# Reworking a Minibinder for an HxlR-Type Domain, Round by Round

The target is an HTH hxlR-type domain-containing protein from Candidatus Pacearchaeota.

Target sequence: MFWRYFMIFDTKEIFCIFQILLFLNKNKGKYNQMFRMTGVSHTTLQRALREPLDKRFIKKHNIGHMNVDYEITEKGKKLLEILFNLNEILR

Starting binder sequence: QLKDKNVKLKIALELYEILEDSDDKDEEETREDIFRAIKENRPDVSDENVEKAVDLIMQLHKEYEDDGVLVILLFLLAQVQ

Predicted complex (target, then binder):
């Protein structure tokens, strides 16, 4: 059973998702800001953005011509809050 | 740090299996299984704090049911960092 979950999820992709959530928890952000901050390949970042968008942890906001911001949703903020509490308890 | 990562991964995978089976159990059985999984892998954590962790894990399961695997893996990676 353990190997199936590793085969489904790239560890770098999952860590990238967490970095994106932490970044967007503080500020709205653009793709290139997240690319520079995470230091991963474009392929990894694009894959890392898929699940949070699909599951509504983050959203795109089109604020003008060719101008898109990403931001965390309330669902995503609550997820991070629970994860931080759990991390503190099990530290 | 790598040794701690393996323990956290083991806990996360055990929790996933417990939650995957939870439809066939009542909530108290699920909570007891989660408590045992954490305590066996982290006997250094107080019973009170393990109970608080169980509360949060049950909350995650109820609110993010379809996303449970992703949430558990995010928990693991947040602790590794």
């Amino acid at each position: 059973m353990f190997w199936r979950y590793f085969m489904i999820f790239d560890t770098k992709e999952i860590f990238c998702i967490f970095q994106i959530l932490l970044f967007l928890n503080k500020n709205k952000g653009k793709y290139n800001q997240m690319f520079r901050m995470t230091g991963v390949s474009h392929t990894t970042l694009q894959r890392a953005l898929r699940e949070p968008l699909d599951k509504r942890f983050i959203k795109k906001h089109n604020i003008g011509h060719m101008n898109v911001d990403y931001e965390i949703t309330e669902k995503g903020k609550k997820l991070l809050e629970i994860l931080f509490n759990l991390n503190e308890i099990l530290r | 740090q790598l040794k701690d990562k393996n323990v956290k991964l083991k806990i996360a995978l055990e929790l996933y299996e417990i939650l995957e089976d939870s439809d066939d159990k009542d909530e108290e059985e699920t909570r007891e299984d989660i408590f045992r999984a954490i305590k066996e892998n982290r006997p250094d954590v107080s019973d009170e704090n393990v109970e608080k962790a169980v509360d949060l894990i049950m909350q995650l399961h109820k609110e993010y049911e379809d996303d449970g695997v992703l949430v558990i893996l995010l928990f693991l990676l947040a602790q590794v960092q």

Every structure and every change in binding described here is the output of a computational model judging predicted interfaces, not a laboratory measurement.

## Round 1: positions 13, 42, 53 and 81

The changes are p.Leu13Ile, p.Arg42Glu, p.Ala53Tyr and p.Gln81His. In the starting binder, Leu13 on helix 1 rests against the target's Tyr5. Arg42, in a loop, hydrogen-bonds to the backbone of the target's Leu90 and Arg91. Ala53 on helix 3 sits against the target's Leu90, and Gln81, at the chain's end, just grazes the target's Phe15.

Together they bring a large predicted loss, and the starting design is kept. The model cannot place this variant reliably, so there are no new contacts to read. One possible factor is bulk: tyrosine is far larger than the alanine it replaces at position 53.

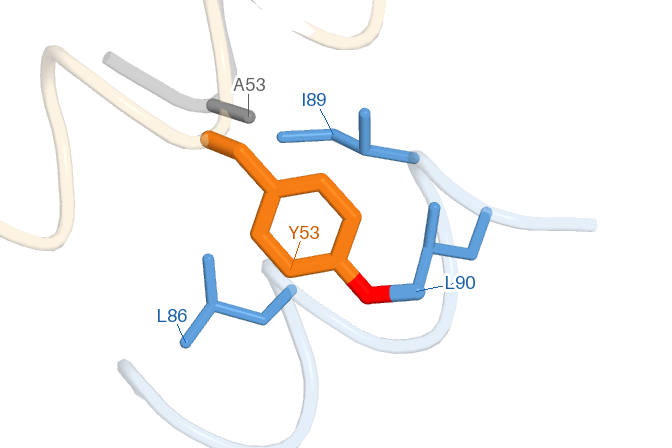
Close-up of p.Ala53Tyr, with the old side chain in gray, the new one in orange and the target's Leu86, Ile89 and Leu90 in blue. The close-ups each come from a single predicted structure, whose polar contacts are dashed; the description keeps to bonds found in a majority of the models.

## Round 2: positions 64, 73 and 78

The changes are p.Tyr64Phe, p.Leu73Gln and p.Ala78Ile. Tyr64, in the loop after helix 3, lies against the target's Phe57, Lys75 and Leu79 and hydrogen-bonds to the backbone of Lys75. On helix 4, Leu73 only brushes the target's Ile14, while Ala78 sits against the target's Phe18.

Predicted binding is greatly improved, and all three changes are carried forward. Phe64 gives up the hydrogen bond but keeps its packing and adds the target's Lys78. Gln73 hydrogen-bonds to the backbone of the target's Phe9, and Ile78 now reaches Phe18, Leu83, Phe84 and Asn87. A larger hydrophobic side chain at 78 plausibly helps, though the round cannot separate the three contributions.

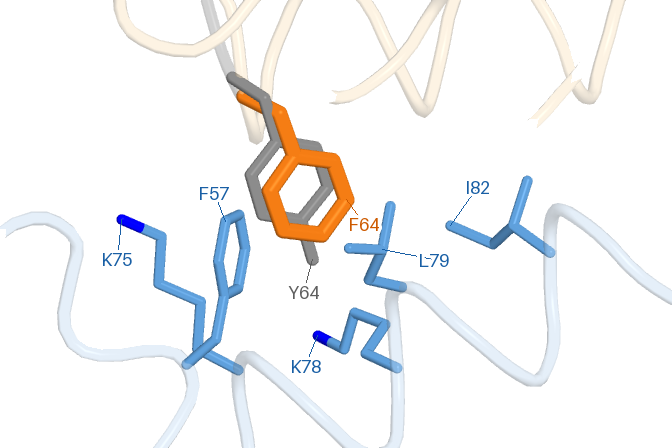
Close-up of p.Tyr64Phe beside the target's Phe57, Lys75, Lys78, Leu79 and Ile82.

## Round 3: positions 38 and 59

The changes are p.Ile38Leu and p.Gln59Lys. Ile38 on helix 2 makes only marginal contact with the target's Leu90. Gln59 on helix 3 packs against the target's Ile82.

This pair is predicted to weaken binding, so the best design so far stays as it was. Leu38 touches Leu90 as lightly as before. Lys59 still covers Ile82, but its positive charge now sits close to that of the target's Lys78, and this repulsion is a likely contributor.

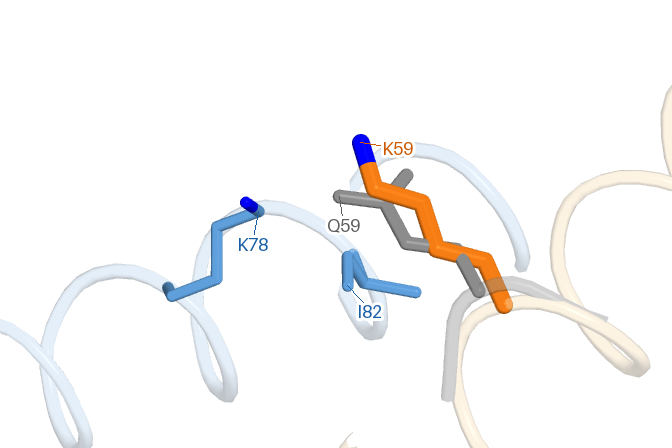
Close-up of p.Gln59Lys beside the target's Lys78 and Ile82.

## Round 4: positions 13, 38, 66 and 70

The changes are p.Leu13Ile, p.Ile38His, p.Asp66Glu and p.Leu70Lys. In the best design so far, Leu13 packs on the target's Phe6 and Ile38 brushes Leu90. Asp66, in a loop, hydrogen-bonds through its own backbone to the target's Lys55. Leu70 on helix 4 is nestled among the target's Phe9, Ile17 and Phe57.

The combination is expected to reduce affinity and is set aside. The whole binder shifts: Ile13 moves to the target's Tyr5 and Ile8, His38 lies more firmly on Leu90, and Glu66 hardly meets Lys55. Lys70 has no lasting contact, perhaps because a charged group is poorly suited to such hydrophobic surroundings.

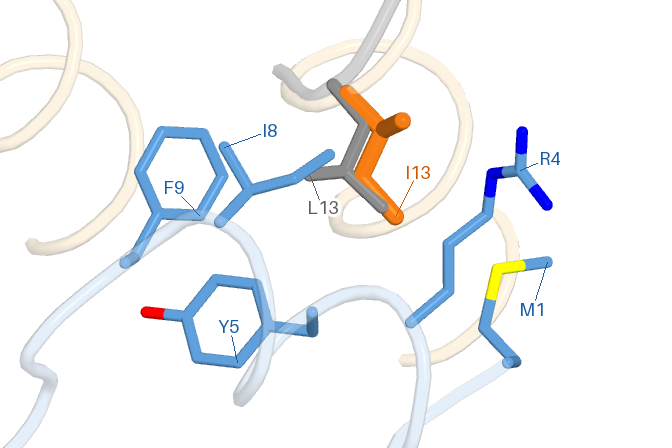
Close-up of p.Leu13Ile, with the old binder laid onto the new pose, beside the target's Met1, Arg4, Tyr5, Ile8 and Phe9.

## Round 5: positions 42, 63 and 70

The changes are p.Arg42Lys, p.Glu63Gln and p.Leu70Phe. Arg42 holds the backbone of the target's Leu90 and Arg91, Glu63 on helix 3 lightly touches the target's Lys75 and Lys78, and Leu70 fills the space between Phe9, Ile17 and Phe57.

A large predicted loss follows, and none of the three is kept. Lys42 retains the bond to Leu90's backbone but not the one to Arg91's. Phe70 keeps its old neighbors and adds the target's Glu51 and Lys55, so its own contacts do not explain the result. Elsewhere, the binder's Gln73 loses its hydrogen bond to Phe9's backbone, which may matter.

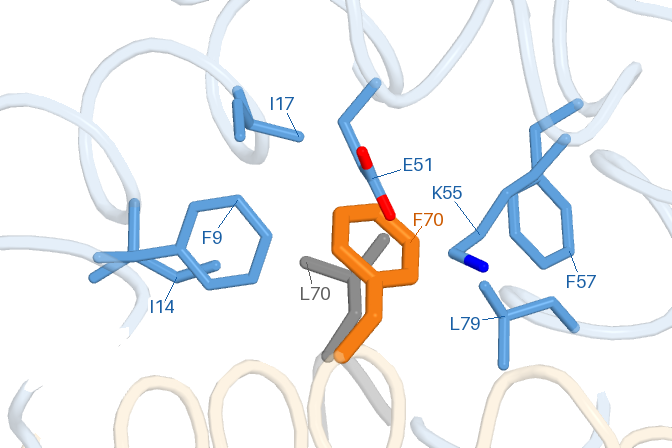
Close-up of p.Leu70Phe beside the target's Phe9, Ile14, Ile17, Glu51, Lys55, Phe57 and Leu79.

## Round 6: positions 9, 42, 73 and 76

The changes are p.Leu9Ala, p.Arg42Lys, p.Gln73Lys and p.Leu76Ala. Leu9 on helix 1 skims the target's Trp3 and Phe6. Arg42 bonds to the backbone of Leu90 and Arg91, and Gln73 to that of Phe9, while also packing on Phe9 and Ile14. Leu76 on helix 4 rests on Trp3 and Phe6.

Predicted binding is reduced, and the best design so far stands. Ala9 shifts to the target's Tyr5, Lys42 again keeps only Leu90, and Lys73 keeps only Ile14. Ala76 barely reaches Phe9. The lost backbone bond at 73 and the missing bulk at 76 are both plausible causes.

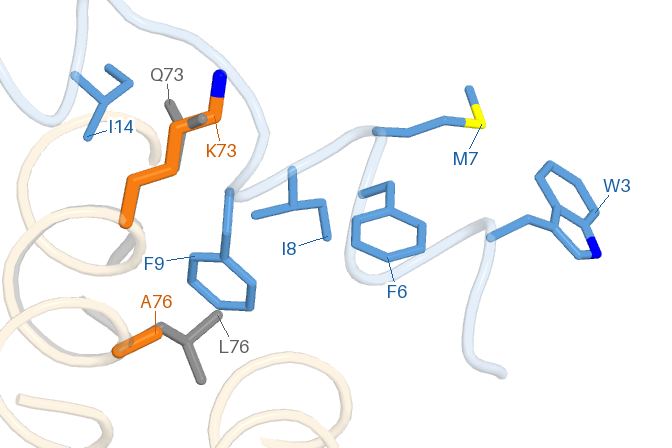
Close-up of p.Gln73Lys and p.Leu76Ala beside the target's Trp3, Phe6, Met7, Ile8, Phe9 and Ile14.

## Round 7: positions 56 and 69

The changes are p.Leu56Thr and p.Val69Leu. Leu56 on helix 3 packs against the target's Ile82, Asn85 and Leu86. Val69, at the start of helix 4, lies on the target's Ile8.

The model predicts a loss, and neither change is retained. Thr56 reaches only Leu86, and Leu69 trades Ile8 for Phe9. The shorter side chain at 56 probably leaves part of the target's surface uncovered.

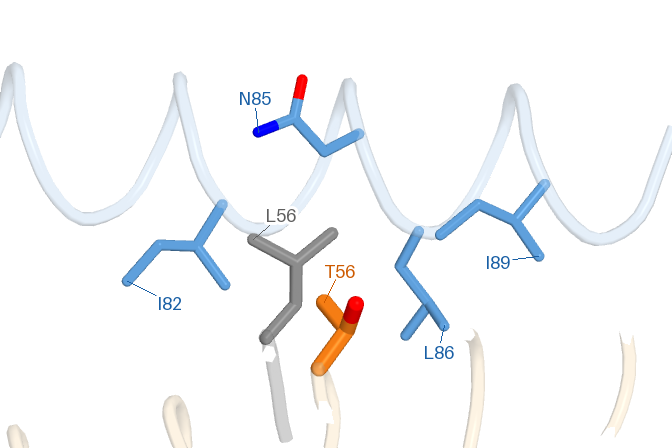
Close-up of p.Leu56Thr beside the target's Ile82, Asn85, Leu86 and Ile89.

## Round 8: positions 13 and 53

The changes are p.Leu13Ile and p.Ala53Gln. Leu13 packs on the target's Phe6, and Ala53 on its Leu90.

Predicted binding drops sharply, and the pair is dropped. No trustworthy placement emerges, so the contacts cannot say why. Glutamine, like the tyrosine of the first round, is bulkier than alanine, which may be hard to accommodate here.

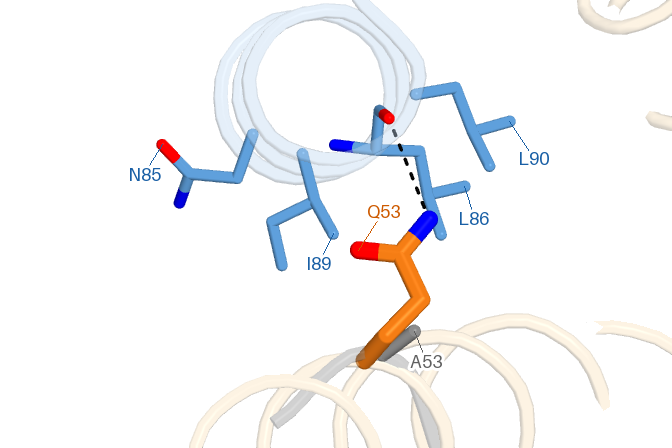
Close-up of p.Ala53Gln beside the target's Asn85, Leu86, Ile89 and Leu90.

## Round 9: positions 59 and 73

The changes are p.Gln59Tyr and p.Gln73Phe. Gln59 covers the target's Ile82. Gln73 packs on Phe9 and Ile14 and bonds to Phe9's backbone.

The two are predicted to weaken binding, and the best design so far remains in place. The pose moves. Tyr59 gains the target's Lys78 alongside Ile82, while Phe73 swings to the target's Leu21, Leu79 and Leu83. Phenylalanine's side chain cannot form the hydrogen bond that glutamine made, a likely part of the cost.

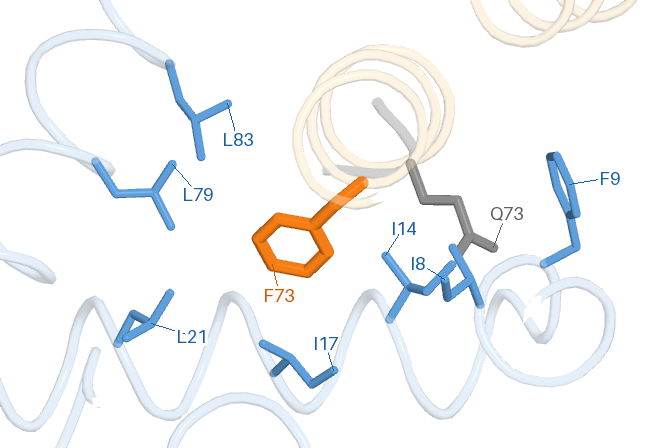
Close-up of p.Gln73Phe beside the target's Ile8, Phe9, Ile14, Ile17, Leu21, Leu79 and Leu83.

## Round 10: positions 34 and 77

The changes are p.Ile34Val and p.Leu77Met. Ile34 on helix 2 has no lasting contact with the target. Leu77 on helix 4 packs against the target's Ile14, Phe15 and Phe18.

A predicted gain results, and both changes join the best design so far. Val34 remains clear of the target, and Met77 meets the same three residues as leucine did. The binder's Gln81 now also touches Phe15, but the contacts offer no clear explanation for the improvement.

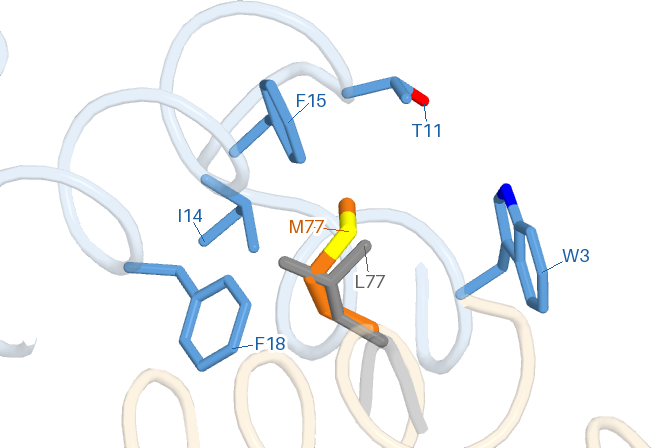
Close-up of p.Leu77Met beside the target's Trp3, Thr11, Ile14, Phe15 and Phe18.

## Round 11: positions 60, 69 and 77

The changes are p.Leu60Ile, p.Val69Thr and p.Met77Gln. Leu60 on helix 3 packs on the target's Ile82 and Leu83, Val69 on its Ile8 and Phe9, and Met77 on its Ile14, Phe15 and Phe18.

This trio is expected to reduce affinity greatly, so it goes no further. Ile60 loses Leu83, Thr69 loses steady contact altogether, and Gln77 loses Phe18. A polar amide at 77 probably suits that hydrophobic cluster less well than methionine does.

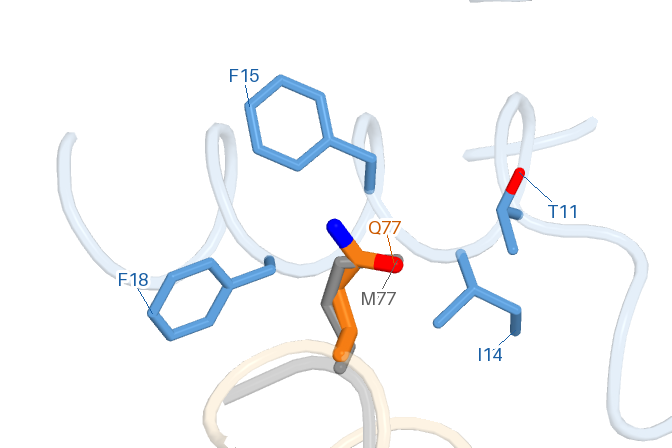
Close-up of p.Met77Gln beside the target's Thr11, Ile14, Phe15 and Phe18.

## Round 12: positions 13, 23, 65 and 69

The changes are p.Leu13Gln, p.Asp23Glu, p.Glu65Pro and p.Val69Glu. Leu13 packs on the target's Trp3 and Phe6, and Val69 on its Ile8 and Phe9. Asp23 on helix 1 and Glu65 in a loop stay clear of the target.

The set is predicted to strengthen binding, and all four changes are carried forward. Gln13 keeps both aromatic neighbors, Glu69 exchanges Phe9 for Phe6, and positions 23 and 65 still make no steady contact. Nearby, the binder's Ala12 gains Phe6. These modest shifts do not show which change matters.

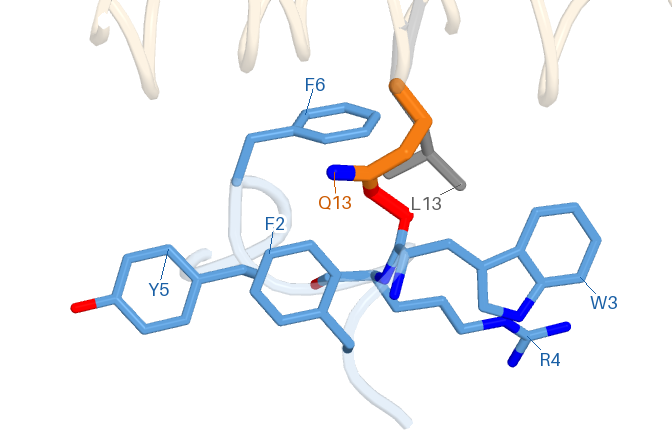
Close-up of p.Leu13Gln beside the target's Phe2, Trp3, Arg4, Tyr5 and Phe6.

## Round 13: positions 64 and 73

The changes are p.Phe64Leu and p.Gln73Ala. Phe64 packs on the target's Phe57, Lys75, Lys78 and Leu79. Gln73 now lies against Phe6, Met7, Phe9 and Ile14, and bonds to the backbone of Ile8 and Phe9.

The predicted loss is large, and the best design so far is unchanged. The pose shifts, Leu64 keeps only Phe57 and Lys75, and Ala73 merely grazes Leu79 and Leu83. Alanine's side chain cannot hydrogen-bond, which likely hurts.

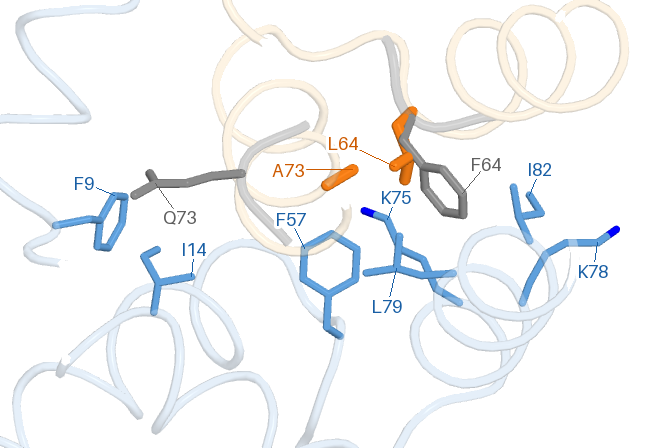
Close-up of p.Phe64Leu and p.Gln73Ala beside the target's Phe9, Ile14, Phe57, Lys75, Lys78, Leu79 and Ile82.

## Round 14: positions 60 and 70

The changes are p.Leu60Asn and p.Leu70Phe. Leu60 packs on the target's Ile82 and Leu83, and Leu70 on its Phe9, Ile17 and Phe57.

Predicted binding is much reduced, and neither change is adopted. Asn60 keeps Ile82 but loses Leu83, and Phe70 finds no stable partner this time. Asparagine's polarity is a probable handicap beside those hydrophobic residues.

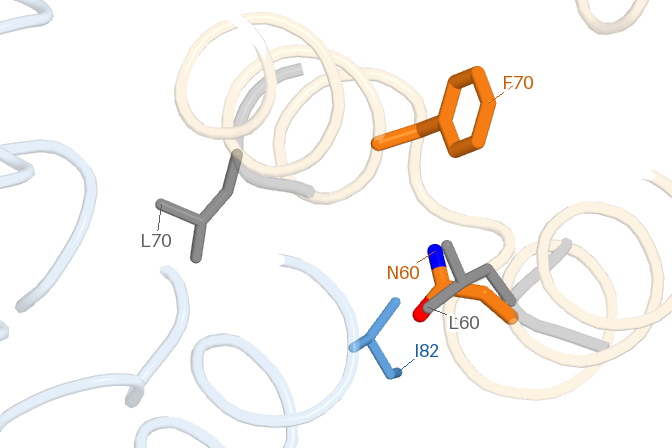
Close-up of p.Leu70Phe and p.Leu60Asn, with the old binder laid onto the new pose, beside the target's Ile82.

## Round 15: positions 59 and 73

The changes are p.Gln59Arg and p.Gln73Ala. Gln59 rests on the target's Ile82, and Gln73 has the packing and backbone bonds described in Round 13.

Again the model foresees a large loss, and the pair is not kept. Arg59 stays on Ile82 and forms a salt bridge with the target's Glu81, yet this does not rescue the design. Ala73 once more only skims Leu79 and Leu83, so the missing backbone bonds are the likelier problem.

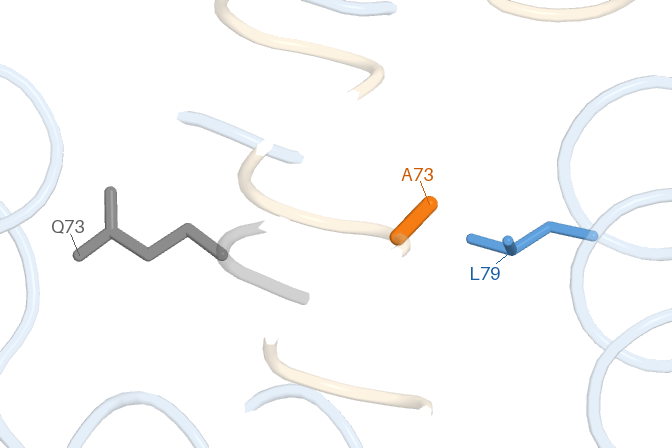
Close-up of p.Gln73Ala, with the old binder laid onto the new pose, beside the target's Leu79.

## Round 16: positions 53 and 56

The changes are p.Ala53Asn and p.Leu56Val. Ala53 packs on the target's Leu90, and Leu56 on its Ile82, Asn85 and Leu86.

The outcome is a steep predicted loss, leaving the best design so far untouched. The model finds no dependable pose, so any reason is tentative: Asn53 is larger than alanine, and Val56 is shorter than leucine.

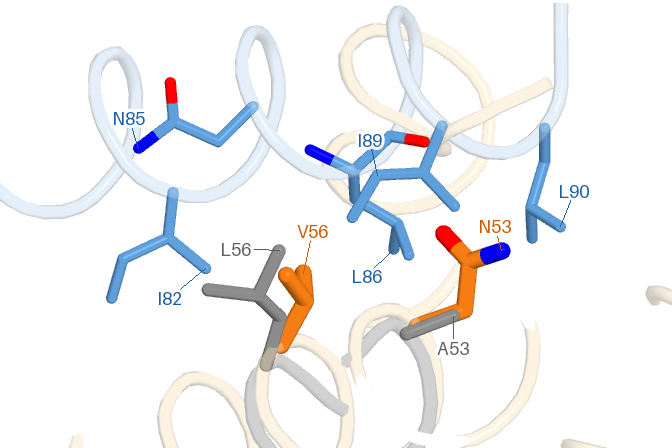
Close-up of p.Leu56Val and p.Ala53Asn, with the variant laid onto the earlier design's pose, beside the target's Ile82, Asn85, Leu86, Ile89 and Leu90.

## The final design

The best design overall is the one that emerged from Round 12, with a large predicted gain over the starting binder.

Final binder sequence: QLKDKNVKLKIAQELYEILEDSEDKDEEETREDVFRAIKENRPDVSDENVEKAVDLIMQLHKEFPDDGELVIQLFLMIQVQ

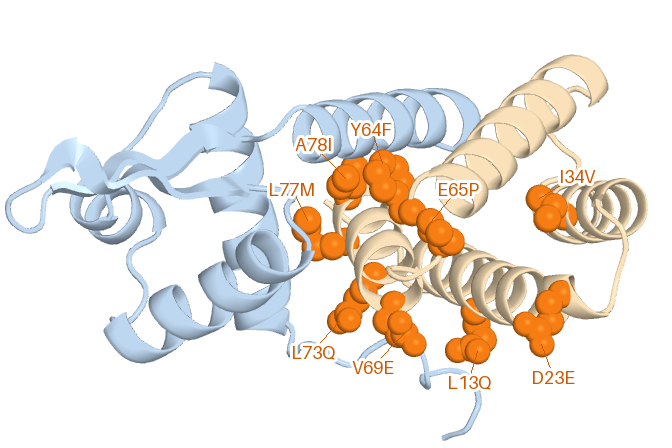
The whole final complex, with the target in pale blue, the binder in pale orange and the side chains that differ from the start as orange spheres.

## What this target wants from a binder

The predictions favor a broad hydrophobic face on the binder's helices 3 and 4, finished with a few well-placed polar contacts.

On helix 3, they favor leucine at 56 and 60, facing the target's Ile82, Leu83 and Leu86; shorter or polar replacements appear only in losing rounds. Position 53 seems to want a small alanine, since every larger residue tried there comes with a large predicted loss and no reliable pose. Glutamine is the safest choice at 59, where lysine, arginine and tyrosine all sit in losing combinations.

In the following loop, phenylalanine at 64 suits the target's Phe57, Lys75, Lys78 and Leu79. On helix 4, leucine at 70, methionine at 77 and isoleucine at 78 fit the hydrophobic surface, although the gains at 77 and 78 arrived with other changes. Glutamine at 73 stands out: lysine, phenylalanine and alanine all lose its hydrogen bonding to the target's backbone, and all fare worse.

Arginine at 42 is also worth keeping, for its bonds to the backbone of the target's Leu90 and Arg91. Glutamine at 13 and glutamate at 69 are compatible with improvement, but their individual effects remain unresolved.

Above all, the predictions advise against a positive charge near the target's Lys78, a charged residue in the pocket around position 70, and extra bulk at 53. Because most changes were tested in company, these are leanings rather than rules.